The target is a bacterial protein of the SprT-like family, and the sequence used here may represent just one of its domains. Its site spans a stretch of loops and neighboring strands, where arginines lie among hydrophobic and acidic side chains. Every structure and every effect on binding described here is a prediction from modeling, with no measurement behind it.

Target sequence: MSREDAAARRLYAWEDRVVAPRDTSLVPFAQLQALVDHVWAAEGLRFPPRVRPLPRQARRTVARATRLAIEAPPELPSWVLLHELAHAMTSTAEGESAGHGPAFVGLYLGLLVRHARMPEAELVASLRTAGIDIDLAARPAFLG

Starting minibinder, 64 residues: MTKQEKSNAIRDAILDYMENDGKIKFPDSGESTREALEKLYKEAKEVGDLALEVALRKALRKVK

Co-folded model of the target and the binder:
Amino acid sequence: MSREDAAARRLYAWEDRVVAPRDTSLVPFAQLQALVDHVWAAEGLRFPPRVRPLPRQARRTVARATRLAIEAPPELPSWVLLHELAHAMTSTAEGESAGHGPAFVGLYLGLLVRHARMPEAELVASLRTAGIDIDLAARPAFLG
Amino acid sequence: MTKQEKSNAIRDAILDYMENDGKIKFPDSGESTREALEKLYKEAKEVGDLALEVALRKALRKVK
């Protein structure tokens, strides 16, 4: 198993246990772009990714993201949208990804705290108990 | 049209191109794929959206 696969599995287990129970809101597809634009601007960033339909061939994933686009199903939990926004924020214009590494986790944590109003201390403690490294100083992979 | 609105339009166009097997959706009459991408590239540079500039430069390298 690759280092990225192991990191992803550890994070997904943590999300199921800690994040999903705290935020049960569902966002219809038609509202996703407005939420993306809001969060992106609130984080001081220009030129947010575009929300697009998730291809049918991507059945093993709930959503996915690049710097350019977030591909989503007809409705999506709001915390999942924040997860994908963290991917977009840690993906370069050249298409390089931070995966689920410490930079991704650091930015994702910030989004959960600021936009899902989750308790930072509890999230940090549970991430550390799960053995998940956090780069609290992480910044978007791009400028502007 | 604001820079943000123009950037959104360019981003939709390049995303459509990528999803449409390298074909421009709704090309101008007589316009080649290269010509359409070059126009989008110039527009992306004008608005200052680096991610679009990179994506369009990559697309231009692949088109004949």

The starting binder laid its first helix along the site. Its Gln4 and Ser7 rested against the target's Phe47, and its Arg11 hydrogen-bonded to the backbone of that loop. Farther along, binder Leu15 met target Arg50, Arg52, Leu68 and Ala69, while binder Asp12, Asp16 and Glu19 formed salt bridges in the same arginine-rich patch. The third helix reached target Arg67, Ala93 and Glu94. Each trial changed the binder and was compared with the parent sequence, meaning the best design up to that point.

The first trial combined Lys3Glu/Arg57Lys/Lys58Glu. Lys3 had grazed target Phe47, Arg57 had no lasting contact, and Lys58 had hydrogen-bonded to the backbone of target Glu94. Predicted binding was greatly reduced, and the variant could not be placed reliably on the target. A glutamate at position 58 cannot donate that hydrogen bond and might repel Glu94, although this trial alone could not separate the changes.

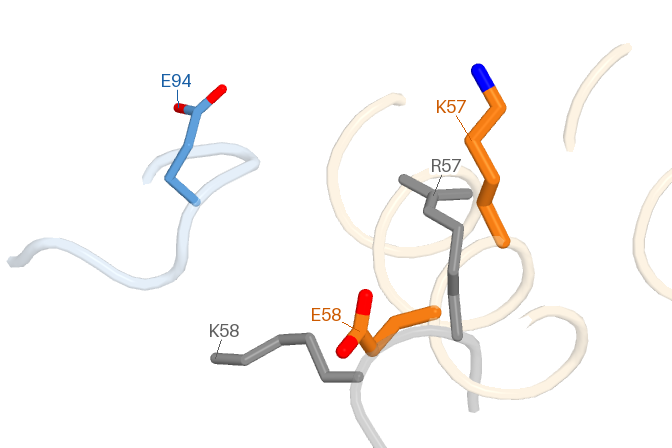
Lys58Glu and Arg57Lys are shown with target Glu94, with old side chains in gray, new ones in orange and target residues in blue. Throughout, dashed lines are the polar contacts of just the one model drawn; a bond that most other predictions lack is treated as absent in the text.

Next came Ser7Leu, in the first helix, where the serine lay against target Phe47. The change was predicted to impair binding, and no dependable complex emerged. Leucine is often a good partner for an aromatic ring, but here there may have been room only for a small side chain.

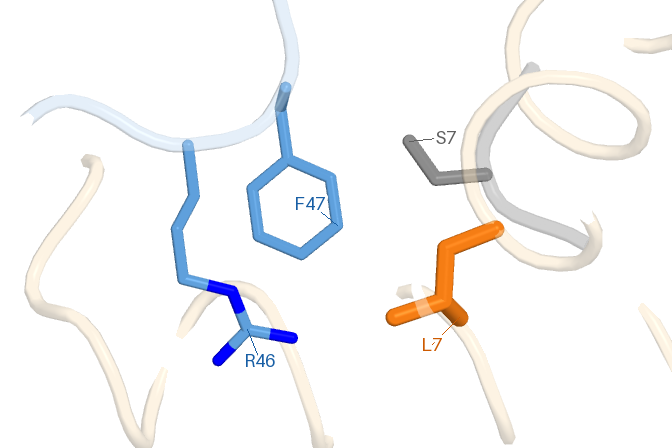
Ser7Leu is shown with target Arg46 and Phe47.

Trial 3 tested Lys3Glu alone, reversing the charge of a residue that only brushed target Phe47. This variant underperformed in silico, and its position on the target was uncertain. So light an original contact does not explain the loss.

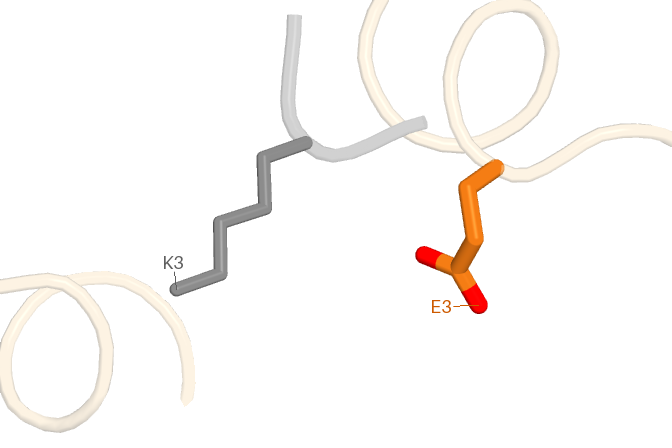
Lys3Glu is overlaid on the parent's pose, with no target residue near enough to draw.

Trial 4 made Lys3Glu/Met18Gln/Val47Ile. Besides Lys3 at the edge of target Phe47, this involved Met18, a first-helix residue with no steady contact, and Val47, which skimmed target Arg46 and Phe47 from the second helix. The combination was predicted to improve binding and became the parent sequence.

Glu3 now formed a salt bridge with target Arg46, and the backbone of Ile47 hydrogen-bonded to the same arginine. Gln18 lightly touched target Leu68, while binder Gln4 moved from target Phe47 to Pro48. Engaging Arg46 plausibly helped, but Lys3Glu had been unfavorable alone, so the gain belongs to the set as a whole.

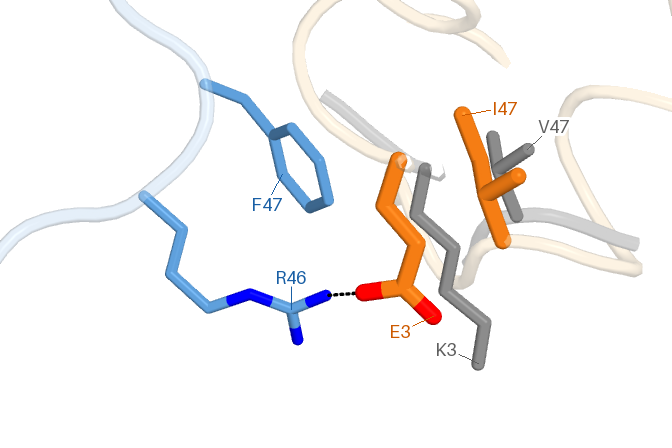
Val47Ile and Lys3Glu are shown with target Arg46 and Phe47.

In trial 5, Lys58Glu was made by itself in the third helix, where the lysine now had only a marginal contact with target Glu94. It was predicted to bind far worse, with no trustworthy binding arrangement. This change was therefore damaging without help from others, probably because it brought a negative charge close to an acidic target residue.

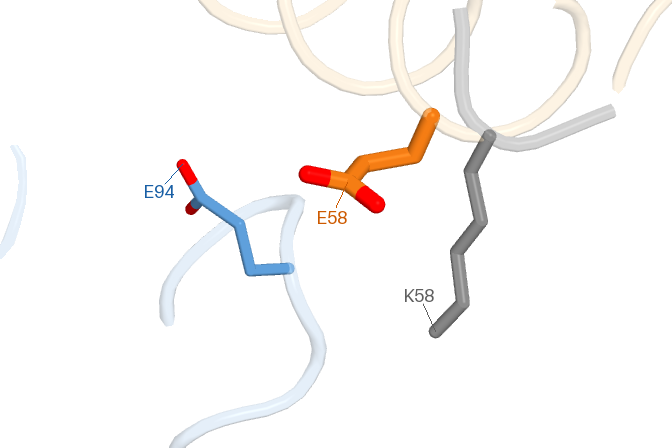
Lys58Glu is shown with target Glu94.

Trial 6 introduced Asp16Trp/Gly48Ile/Ala55Val. Asp16 had formed a salt bridge with target Arg52, the loop residue Gly48 had brushed target Phe47, and Ala55 in the third helix had just reached target Leu68. The set was predicted to diminish binding sharply, leaving the complex poorly defined. Every replacement added bulk, so crowding is a reasonable suspicion, though no single position can be blamed.

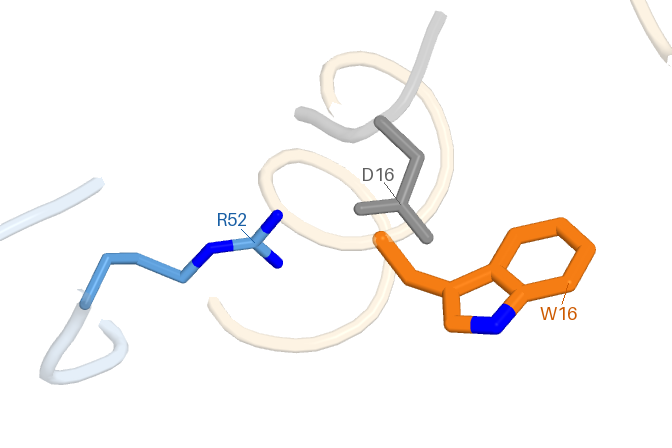
Asp16Trp is overlaid on the parent's pose beside target Arg52.

Glu19Ala/Asp49Met/Val54Lys followed in trial 7. Glu19 had paired with target Arg52 while sitting near the like-charged Glu71. Asp49, in a loop, had rested on target Phe47, and Val54 on target Ala93 and Glu94. The variant underperformed badly in silico and had no reliable placement. It removed acidic groups facing a basic site and put a long, charged side chain in place of a compact hydrophobic one, any of which might have contributed.

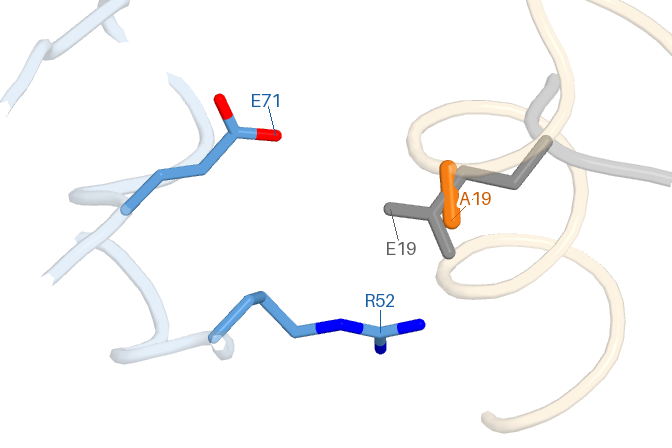
Glu19Ala is overlaid on the parent's pose with target Arg52 and Glu71.

Trial 8 was Gly22Ile, at a loop position with no persistent target contact. Predicted binding was reduced. The isoleucine made no steady contact either, but the binder shifted on the target, and its Glu19 was no longer near target Glu71. Glycine allows backbone angles that a branched residue resists, so the effect may have come indirectly through the shape of the loop.

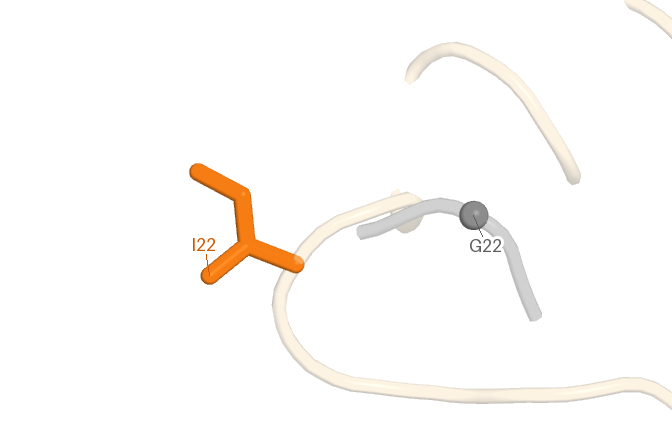
Gly22Ile is shown with the old binder overlaid on the new pose and no target residue close enough to draw.

Trial 9 lengthened a first-helix side chain with Asn8Gln, where the asparagine had nestled against target Arg50. This was predicted to impair binding severely, and the binder found no convincing position. Both residues carry an amide, which suggests that the reach of the side chain mattered.

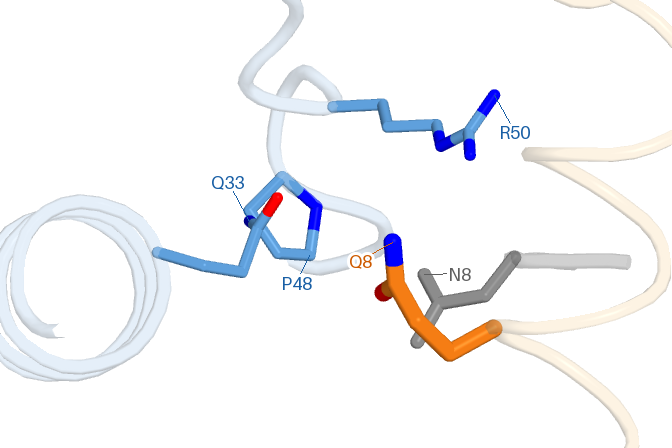
Asn8Gln is shown with target Gln33, Pro48 and Arg50.

In trial 10 the changes were Arg11Ile/Asp12Tyr/Asp49Met. Arg11 had hydrogen-bonded to the backbone of target Phe47 and Pro48, leaned on Pro49, Arg50 and Leu68, and sat near the like-charged Arg67. Asp12 had made salt bridges with target Arg50 and Arg52, and Asp49 had contacted target Phe47. The variant was predicted to bind much worse and gave no credible complex. Isoleucine has no side-chain hydrogen-bond donor and tyrosine is uncharged, so the loss of polar anchoring is a likely cause, with each change's share unknown.

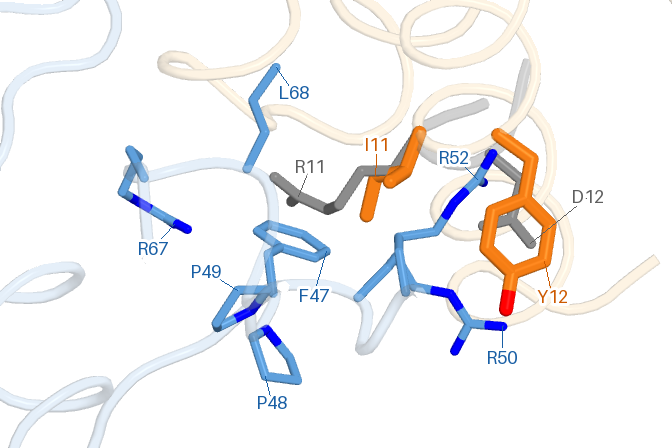
Arg11Ile and Asp12Tyr are overlaid on the parent's pose with target residues including Phe47, Pro48, Arg50, Arg52 and Leu68.

Trial 11 made Leu15Gln in the first helix, where the leucine fitted against target Arg50, Arg52, Leu68 and Ala69. Predicted binding was strongly reduced, and the binder's placement became unreliable. Arginines have nonpolar stems, and together with Leu68 and Ala69 these probably formed a hydrophobic seat ill suited to a polar amide.

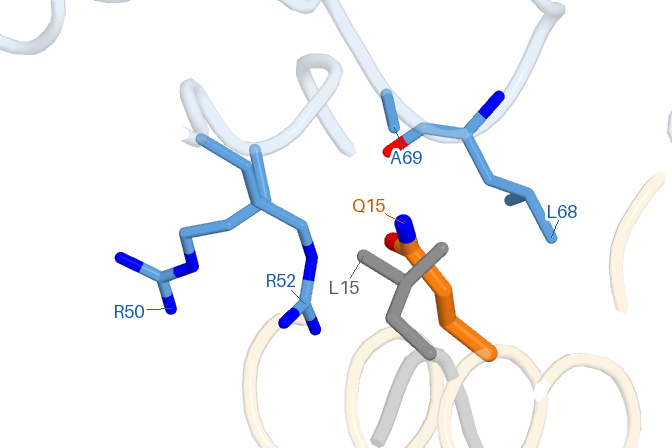
Leu15Gln is shown with target Arg50, Arg52, Leu68 and Ala69.

Trial 12 made Leu52Ala in the binder's third helix, where the leucine had only a glancing contact with target Leu68. The change was predicted to boost binding substantially, and this variant became the parent sequence.

The alanine still only grazed Leu68, and the differences appeared elsewhere. Binder Arg11 gained a hydrogen bond to the backbone of target Arg67 and settled against Phe47, while losing its contact with Pro49 and its close approach to the charge of Arg67. Binder Ile47 also came to rest on target Phe47. Removing bulk may have let the helices seat more snugly against the site.

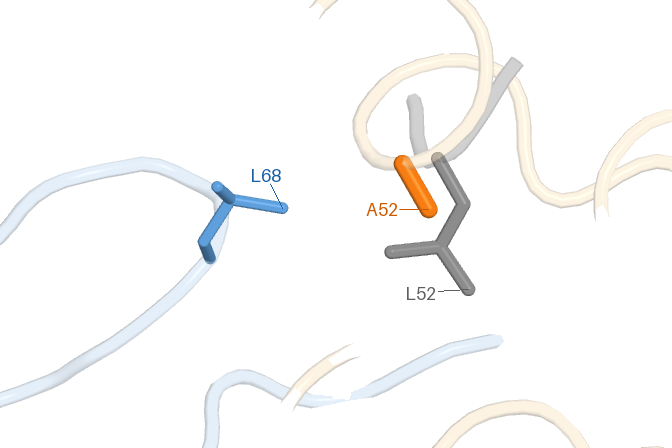
Leu52Ala is shown with target Leu68.

Trial 13 was Arg11Lys. The arginine by then hydrogen-bonded to the backbone of target Phe47, Pro48 and Arg67, and lay along Phe47, Arg50 and Leu68. Predicted binding was essentially unchanged, and the parent sequence was retained. Lysine kept the hydrogen bond to Phe47 and the contacts with Arg50 and Leu68. A long side chain ending in a positively charged donor apparently sufficed, even without arginine's fuller network.

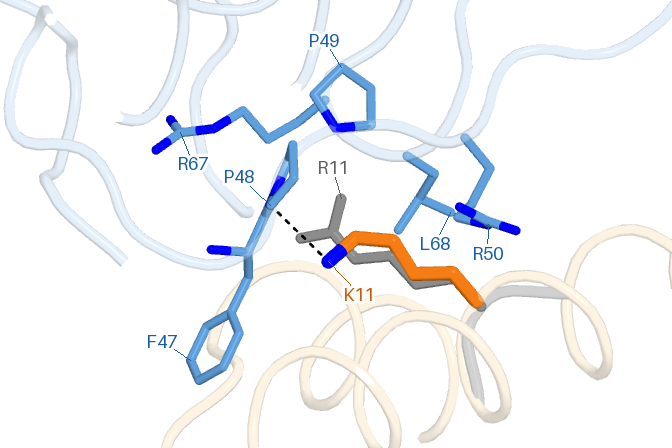
Arg11Lys is shown with target residues including Phe47, Pro48, Arg50, Arg67 and Leu68.

In trial 14, Asp12Trp replaced the aspartate that paired with target Arg50 and Arg52. It underperformed the parent sequence in silico. The tryptophan lay against both arginines, but binder Asp16 lost its salt bridge to Arg52, Gln4 left target Pro48, and Glu19 was no longer near target Glu71. Aromatic contact seemed a poor substitute for charge pairing, and the large ring may have disturbed its neighbors.

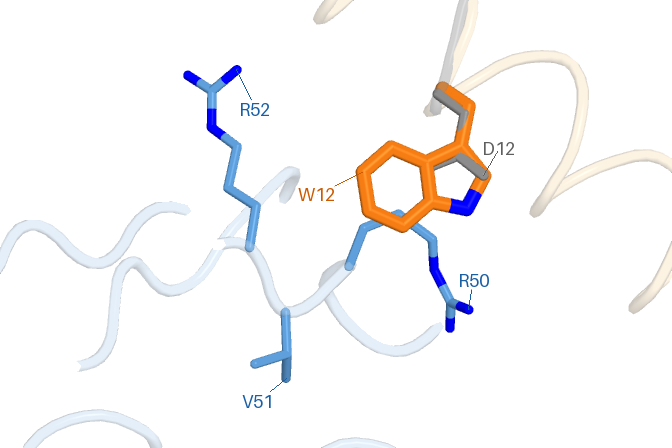
Asp12Trp is shown with target Arg50, Val51 and Arg52.

Trial 15 placed Asp16Pro in the first helix, at a residue that formed a salt bridge with target Arg52. Binding was predicted to stay about the same, so the change was not carried forward. Proline made only faint contact with Arg52, and binder Asp12 and Glu19 also lost their salt bridges to it. Meanwhile, binder Glu3 gained contact with target Phe47 and Leu15 with target Leu68, and Glu19 was no longer close to target Glu71. These adjustments may have offset the losses, although proline usually strains a helix.

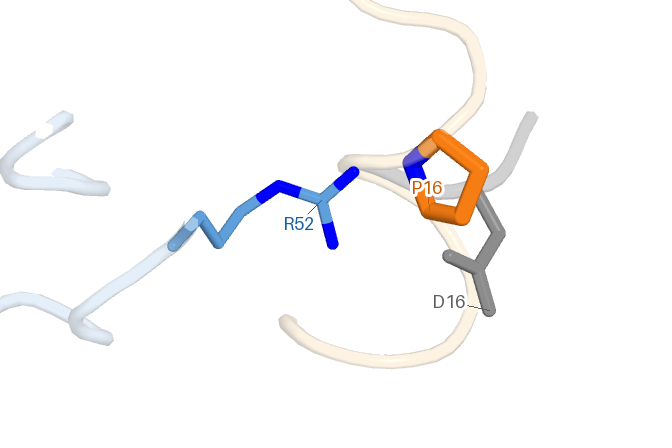
Asp16Pro is shown with target Arg52.

Trial 16 combined Glu3Tyr/Asp12Glu/Gly48Asn. Glu3 had paired with target Arg46, Asp12 with target Arg50 and Arg52, and Gly48 had skimmed target Arg46 and Phe47. The set was predicted to diminish binding markedly. Tyr3 rested on Phe47 with no salt bridge to Arg46, Glu12 kept the aspartate's pairings, and Asn48 just touched Phe47. Binder Arg11 again approached the positive charge of target Arg67. A looser hold on Arg46 and renewed repulsion could explain the result, but the changes were not tested separately.

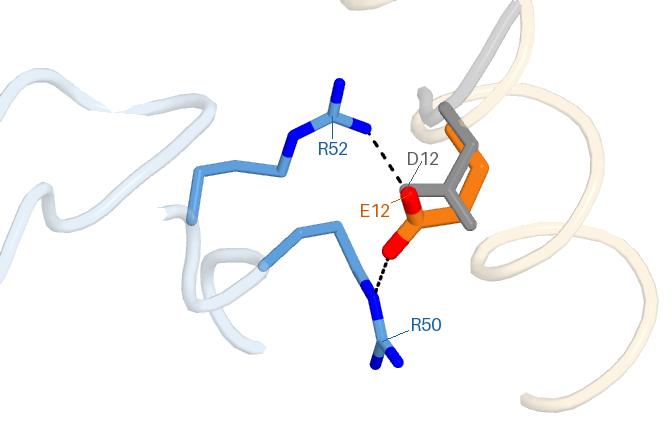
Asp12Glu is shown with target Arg50 and Arg52.

Trial 17 made Ser7Asn/Arg57Tyr/Lys58Tyr. Ser7 had sat against target Phe47, Arg57 had no regular partner, and Lys58 had hydrogen-bonded to the backbone of target Glu94. The variant was predicted to bind far worse, and no well-defined complex was obtained. Enlarging position 7 and removing the positive charge at position 58 both echoed earlier losses, though neither was isolated here.

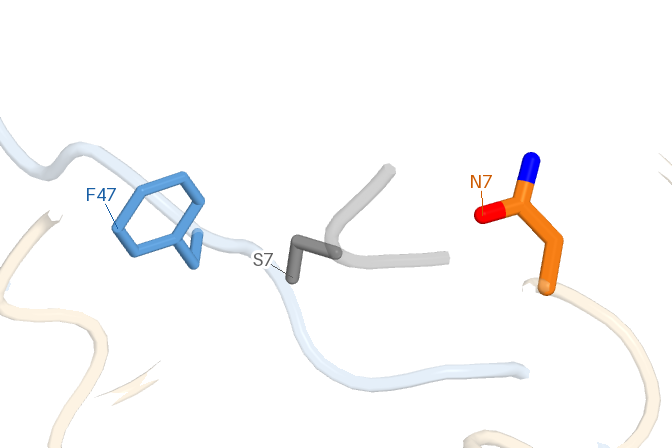
Ser7Asn is overlaid on the parent's pose beside target Phe47.

The best design overall came from trial 12 and carried Lys3Glu/Met18Gln/Val47Ile/Leu52Ala. It was predicted to bind far better than the starting binder, with a confidently modeled interface. In that model, binder Asn8 also hydrogen-bonded to target Arg50, and binder Leu50 rested against target Ala93 and Phe142.

Final sequence: MTEQEKSNAIRDAILDYQENDGKIKFPDSGESTREALEKLYKEAKEIGDLAAEVALRKALRKVK

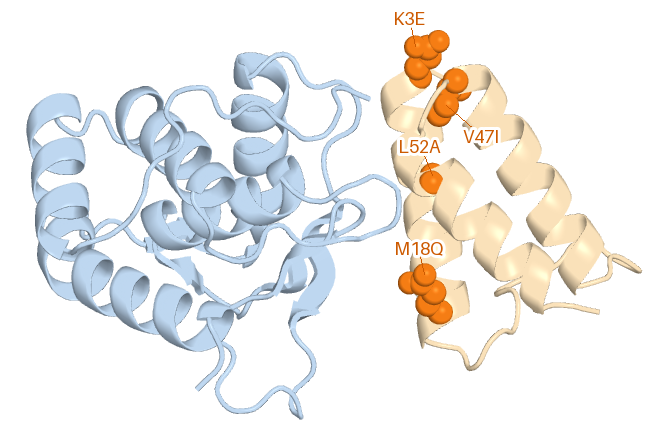
The whole final complex is shown with the target in pale blue, the binder in pale orange and the side chains that differ from the start as orange spheres.

For this target, the predictions favored a first helix with well-matched side chains along its contact face. That meant a small serine at binder position 7 against target Phe47, asparagine at 8 beside target Arg50, and arginine or lysine at 11 to reach the target's loop backbone. They also favored aspartate at 12 for target Arg50 and Arg52, and a hydrophobic leucine at 15. The acid at position 16 appeared less essential. Glutamate at 3, paired with target Arg46, was favored only in company with Gln18 and Ile47.

Beyond that helix, the predictions favored glycine in the loop at binder position 22, a small alanine at 52, and lysine at 58 near target Glu94. They argued against extra bulk at 7 or 8, tryptophan at 12, a polar residue like glutamine at 15, a branched one at 22, and a negative charge at 58.